The target was a lipocalin-like domain-containing protein from Betaproteobacteria.

Target sequence: MLLAGCSDSPGSLEGAWTANGPVPMTITFRPGETEAMGVIEHVDYKTAGDSVEVTYKDGLMKGTSMKYVLVDRNTATNPMLTLHRVH

Starting nanobody, numbered sequentially along the chain: EVQLVESGGGVVQPGRSLRLSCAASGFSISDYYMHWVRQAPGKGLEWIGNIDDDGDTSYNPSLKSLVTISRDDSTNTLYLQMNSLRAEDTAIYYCARHLGGGPAFLFDYWGKGTLVTVSS

Predicted starting complex, target first:
């Protein structure tokens, strides 16, 4: 409420996504946390329009952020990856 | 050209130890975060751990007591020591280079993997 966009909720990013590459990777976004490669990390989300910024609160990436742009309901991008929703 | 080549896989009995190697060329492993990742049959990728450019290691908490990552800068080689191997450790093991400064397990180069089979 007090800070627009900062919350537990991943919004439209919620759920499981694959990043295609030489070895496919799955990232799951849940309220207050992410899971990738068997590792759960705690996060805050900041939603602004089509974007969700994920800020890591613990783990190896503590204090860093990754911004995802939702191209559509099933496609999200950041500067390095394209994610496709797992159905 | 950047290349990563894993070796040391094979068939081992449960309870044994195995050391995997990742030979790097085209860059110095001491300049990057270097990671080990594995994929068991029918499963998704599982992060094992890394060694940073200062030589400090971090591990997946579920595997922390079973694995050790090290490197030899003079041979530009990354190592994974695995102890007390179990059937569930059967997987293809990959080394990967972290795209520096990026969050969230972003790897720009991967090896082709080496298969470890833990079987009686």
């Amino acid at each position: 409420m007090l800070l627009a966009g900062c919350s537990d909720s991943p919004g439209s990013l919620e759920g499981a996504w694959t990043a295609n590459g030489p070895v496919p990777m799955t990232i799951t976004f849940r309220p207050g946390e992410t899971e990738a490669m068997g590792v759960i990390e705690h996060v805050d989300y900041k939603t602004a329009g089509d974007s969700v910024e994920v800020t890591y609160k613990d783990g190896l990436m503590k204090g860093t952020s990754m911004k995802y742009v939702l191209v559509d309901r099933n496609t999200a991008t950041n500067p390095m990856l394209t994610l496709h929703r797992v159905h | 050209e950047v290349q990563l080549v894993e070796s040391g896989g094979g068939v081992v009995q449960p309870g044994r130890s195995l050391r995997l190697s990742c030979a790097a060329s085209g860059f110095s492993i001491s300049d990057y975060y270097m990671h080990w990742v594995r994929q068991a049959p029918g499963k998704g990728l599982e992060w094992i751990g890394n060694i940073d450019d200062d030589g400090d290691t971090s591990y997946n908490p579920s595997l922390k007591s079973l694995v050790t990552i090290s490197r030899d800068d003079s041979t530009n080689t990354l190592y994974l020591q695995m102890n007390s191997l179990r059937a569930e450790d059967t997987a293809i093991y990959y080394c990967a280079r972290h795209l520096g400064g990026g969050p969230a397990f972003l790897f720009d180069y991967w090896g082709k993997g080496t298969l470890v089979t833990v079987s009686s």

All structures and outcomes described here were predicted computationally, and none was tested by experiment.

The first mutant, L99E/G102P/A104L, altered the nanobody's CDR3, where L99 lay against target M80, and G102 and A104 grazed target M61. It was comparable to the starting design by the score and was not kept. P102 met target Y56, M61, T64 and M66, and L104 met target L60 and M61. Losses elsewhere, including the contact at position 99, may have offset these gains.

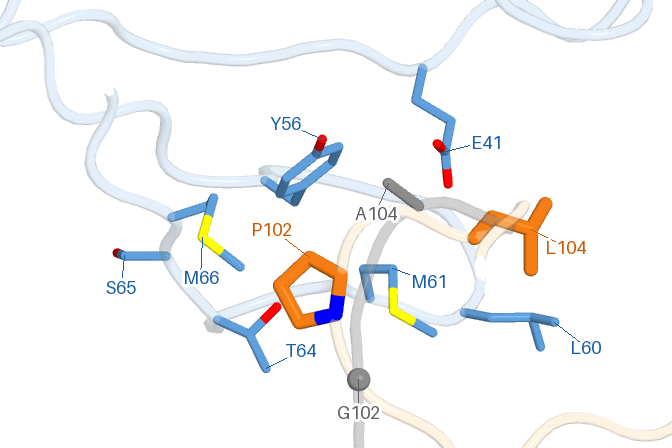
G102P/A104L near target Y56, L60, M61 and M66, with the old binder laid onto the new pose (old side chains gray, new orange, target residues blue). The close-ups each come from a single predicted structure, whose polar contacts are dashed; the description keeps to bonds found in a majority of the models.

N50L/F107W changed a CDR2 residue with no stable contact and a CDR3 residue resting on target M37. By the score it was inferior to the starting design. No reliable complex was predicted, and the two effects could not be separated.

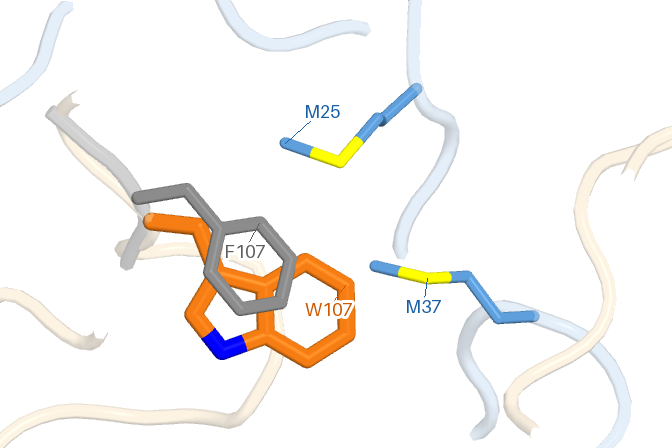
F107W beside target M25 and M37.

L99E/G102F/A104Y again replaced the leucine on target M80 and the two small residues near target M61. The score was essentially unchanged, leaving the starting design as the running best. F102 reached target M61 and T64, and Y104 target L60 and M61, but the nanobody shifted and lost framework contacts with target V23 and M25, perhaps cancelling the benefit.

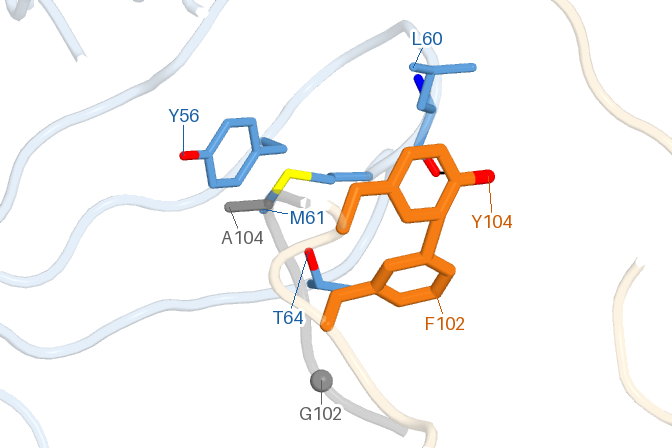
G102F/A104Y with target Y56, L60, M61 and T64.

F105Q put an amide in place of a CDR3 ring lying against target M37 and V39. The mutant proved inferior by the score. It could not be placed with confidence, plausibly because glutamine suited this nonpolar surface poorly.

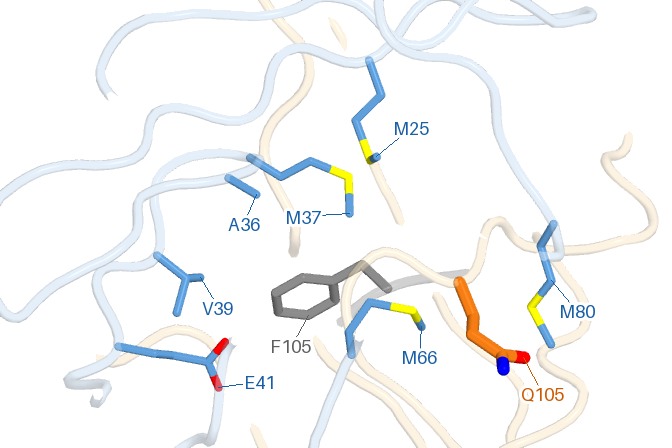
F105Q laid onto the earlier pose, near target M25, M37 and V39.

G102V/A104W enlarged the two residues that skimmed target M61. Superior by the score, it became the running best. In a shifted pose, V102 touched target M80, while W104 spanned target A36, M37, V39, L60 and M61 and hydrogen-bonded to target E41. Binder F105 moved from target M37 to M25 and I27. An indole can cover nonpolar surface while donating a hydrogen bond, which probably helped, although the two substitutions were made together.

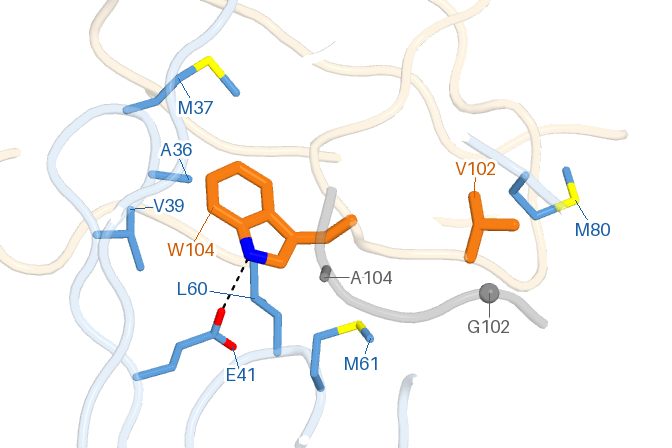
G102V/A104W among target M37, V39, E41, L60, M61 and M80.

W104L exchanged that indole, with its nonpolar contacts and bond to target E41, for a smaller aliphatic group. This was inferior to the running best by the score. L104 retained only target L60, suggesting that hydrophobicity could not replace tryptophan's reach and hydrogen bond.

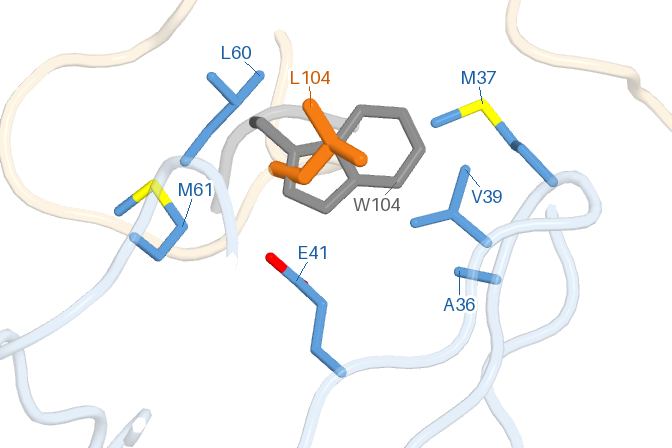
W104L with target M37, V39, E41 and L60.

W104M/F105V replaced both the tryptophan bonded to target E41 and the ring contacting target M25, I27 and A36. The pair scored as inferior. M104 kept only target M37 and L60, while V105 touched target A19, M25 and I27. Reduced coverage and the missing hydrogen bond were likely causes.

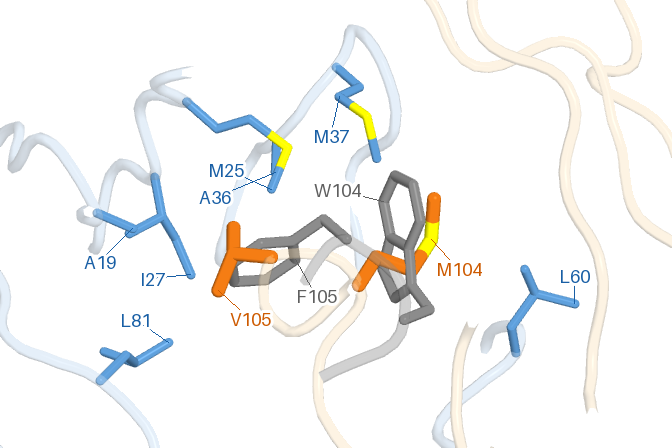
W104M/F105V near target A19, M25, I27, M37 and L60.

F105A cut the side chain on target M25, I27 and A36 back to a methyl group. The result was inferior by the score. No dependable binding mode emerged, consistent with a need for nonpolar bulk here.

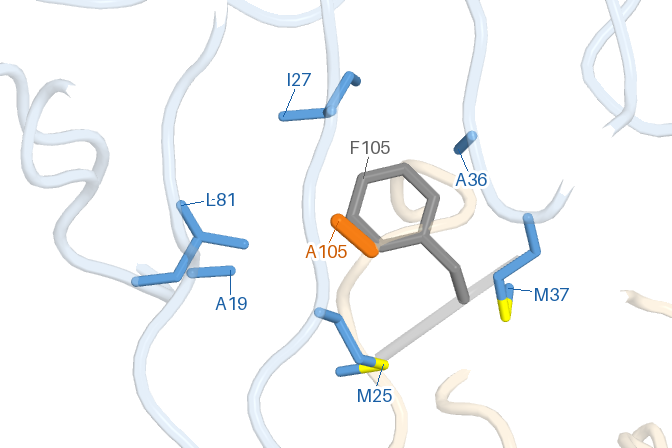
F105A facing target M25, I27 and A36.

F107W, now made alone, enlarged the ring resting on target M37. By the score, the running best remained superior. W107 still touched that methionine, but binder framework residue V37 no longer did, so the indole may have crowded their shared site.

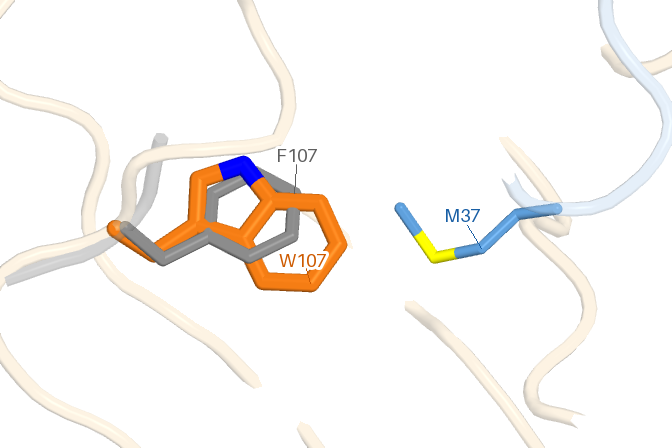
F107W at target M37, with the old binder laid onto the new pose.

L99E/W104K introduced charges at L99, which by now lacked a stable contact, and at W104, which covered the patch around target V39 and E41. This mutant was far inferior by the score and had no reliable pose. Although lysine could in principle pair with target E41, the nonpolar surroundings probably disfavored it.

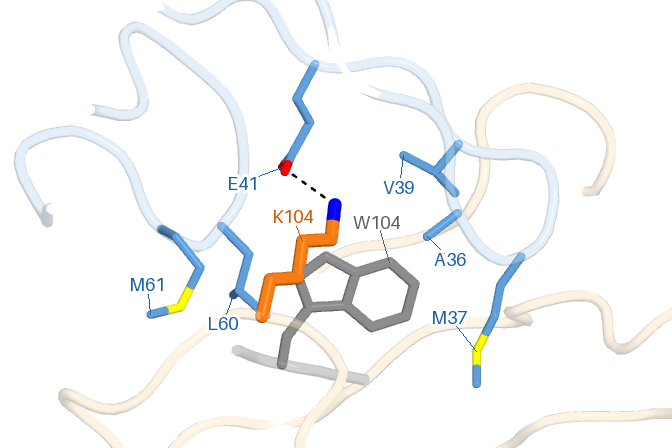
W104K with target M37, V39, E41 and L60.

P103L/W104K/F105V changed the proline on target M61 and M66, along with the aromatic residues on the target's V39 and M25 patches. It was inferior by a wide margin in the score. Its placement was uncertain, but losing both aromatic groups and proline's backbone restraint may have disorganized CDR3.

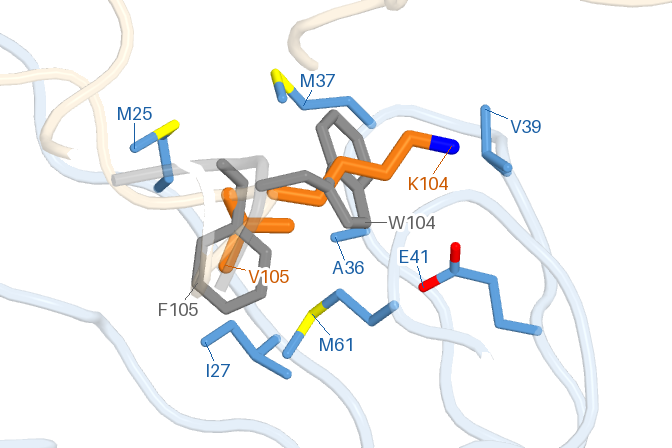
W104K/F105V near target M25, I27, V39 and E41.

F105K/F107M removed one ring from target M25, I27 and A36 and another from target M37. The score marked it as inferior. No convincing complex formed in the prediction, possibly reflecting the cost of burying lysine among nonpolar residues.

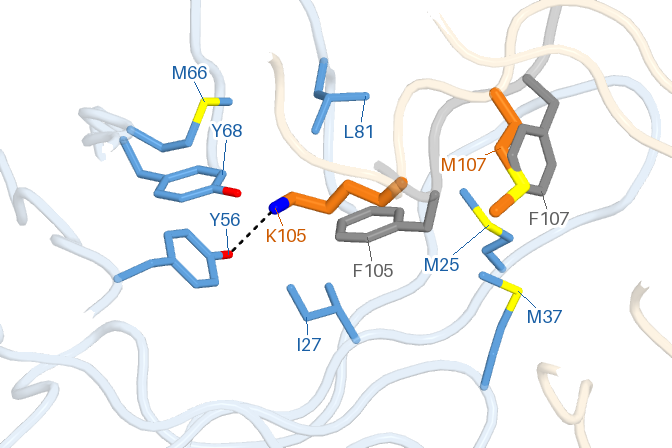
F105K/F107M with target M25, I27 and M37.

V102L lengthened the side chain touching target M80. It was roughly level with the running best by the score, and valine was retained. L102 met target M61 and T64 instead, apparently trading one contact site for another of similar value.

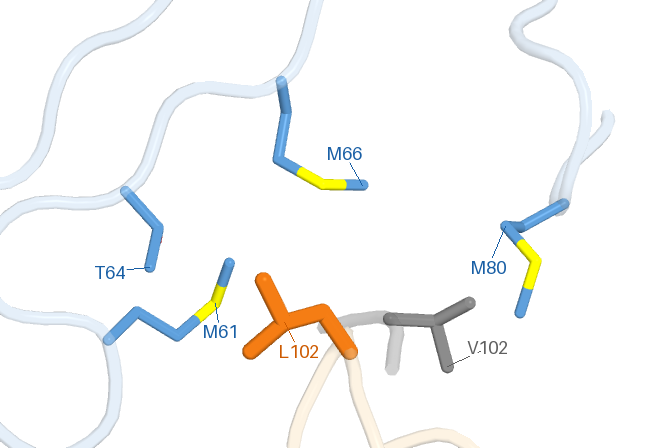
V102L among target M61, T64, M66 and M80.

S58I/W104R/F105L altered a CDR2 serine that grazed target L60, the tryptophan bonded to target E41 and the phenylalanine on target M25, I27 and A36. The combination was inferior by the score and could not be positioned reliably. Loss of aromatic packing was a plausible explanation.

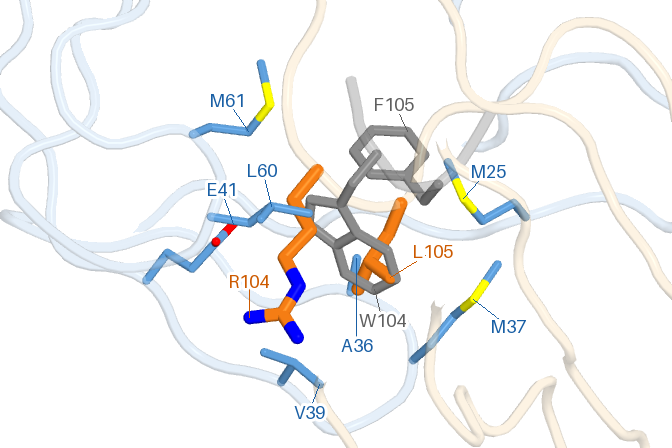
W104R/F105L near target M25, M37, E41 and L60.

In P103R/L106D/F107L, the original residues contacted target M61 and M66, target L81, and target M37, respectively. By the score this mutant was greatly inferior. Its pose was unresolved; two new charges facing hydrophobic surface may have been responsible, though no substitution could be singled out.

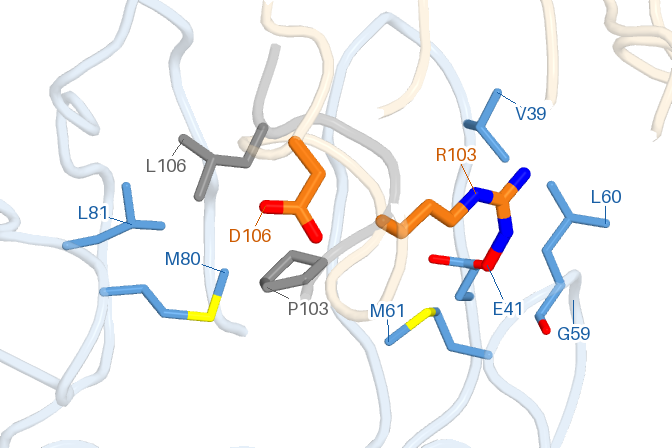
P103R/L106D with target E41, M61, M80 and L81.

F107L alone replaced the ring on target M37 with a smaller, branched side chain. It was superior by the score and became the running best. L107 only brushed target P22 and M37, so the gain may have come from relieved crowding rather than added contact.

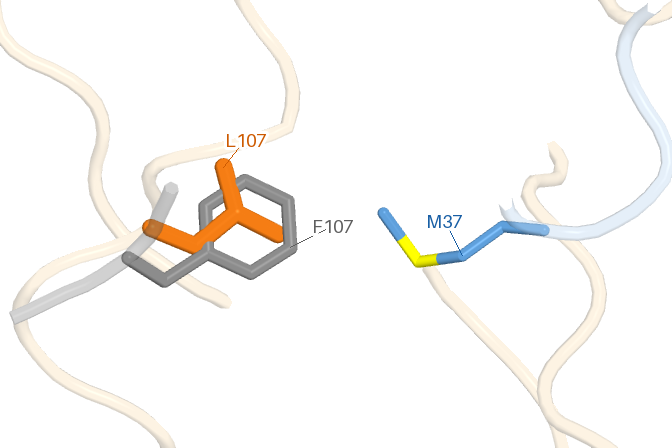
F107L beside target M37.

L99E was then made by itself, at a position with no persistent target contact. The mutant scored as superior and was carried forward. E99 made no stable contact either, so the contacts did not explain the gain; glutamate may simply have suited a position facing solvent.

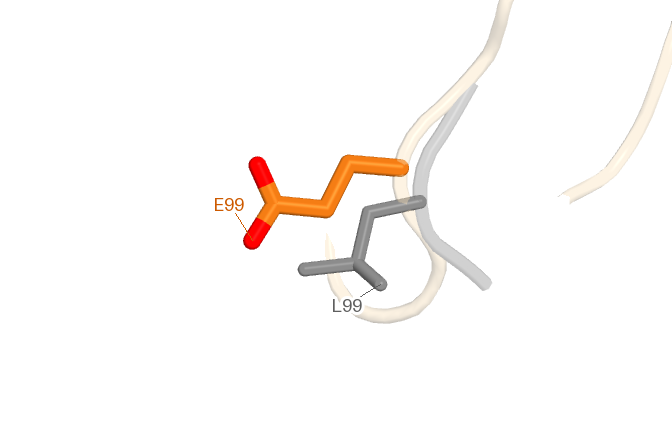
L99E, with no target residue close enough to be drawn.

I29F/S58D/H98N changed CDR1 and CDR3 residues without stable contacts, together with the serine at the edge of target L60. Being superior by the score, it took over as the running best. D58 sat more fully against target L60, whereas F29 and N98 made no steady contact. Their individual contributions remained unknown.

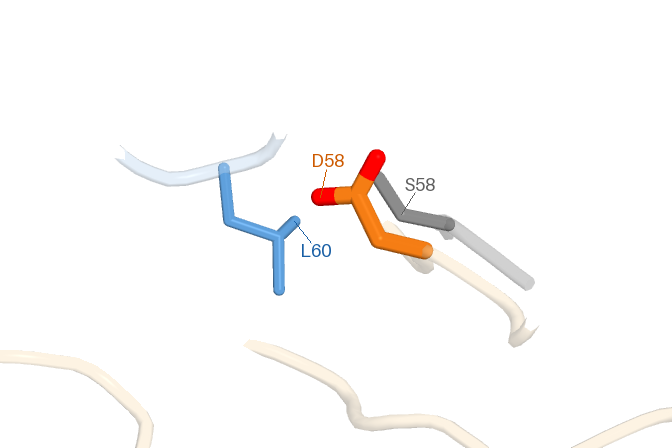
S58D next to target L60.

L107F restored phenylalanine where leucine lightly touched target P22 and M37. The reversion was inferior by the score. F107 again pressed against target M37, supporting the inference that more bulk beside this methionine was unhelpful.

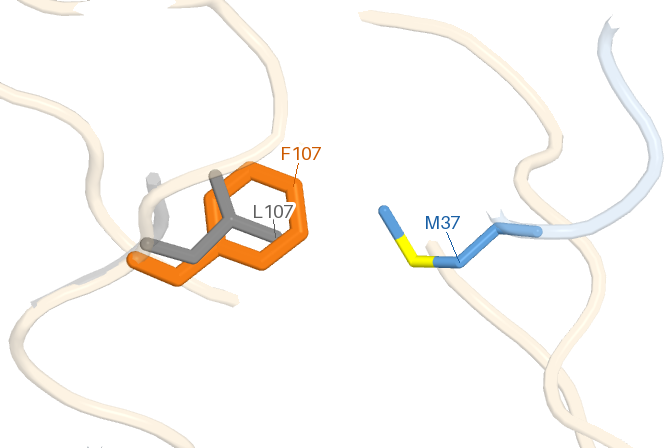
L107F beside target M37.

The best design overall carried I29F/S58D/H98N/L99E/G102V/A104W/F107L. It was far superior to the starting nanobody by the score, and its interface was predicted with confidence.

Final sequence: EVQLVESGGGVVQPGRSLRLSCAASGFSFSDYYMHWVRQAPGKGLEWIGNIDDDGDTDYNPSLKSLVTISRDDSTNTLYLQMNSLRAEDTAIYYCARNEGGVPWFLLDYWGKGTLVTVSS

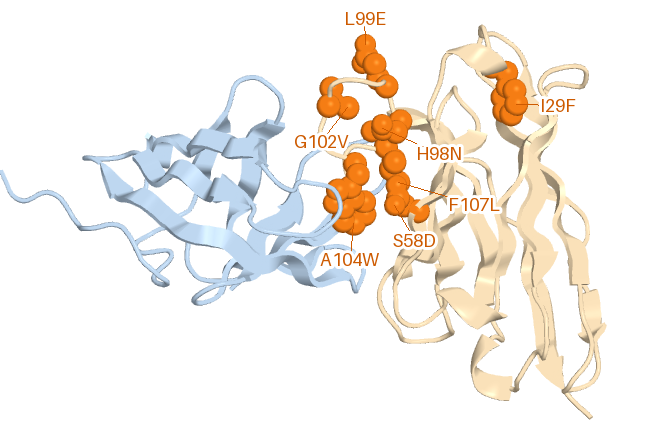
The final complex, with the target pale blue, the binder pale orange and side chains differing from the start as orange spheres.

Taken together, the predictions favored a largely hydrophobic binder face against this methionine-rich site. Tryptophan was preferred at binder position 104, covering target A36, M37, V39, L60 and M61 and hydrogen-bonding to target E41. Phenylalanine was preferred at 105, against target M25. Binder P103 and L106 covered target M61, M66, M80 and L81 between them, although neither was varied alone. The unaltered framework supplied further support: V37, L45 and W47 surrounded target M37, with W47 forming a backbone hydrogen bond to it, and W110 lay on target P22 and V23.

Around this core, the predictions favored leucine over an aromatic residue at binder position 107 and accepted either valine or leucine at 102. Acidic residues suited the periphery, at 99 and, as part of a combination, at 58. The changes to avoid were smaller side chains at 104 or 105, a polar one at 105 and extra bulk at 107. Every mutant that placed a charge within positions 103 to 106 was also disfavored, though each carried other substitutions as well.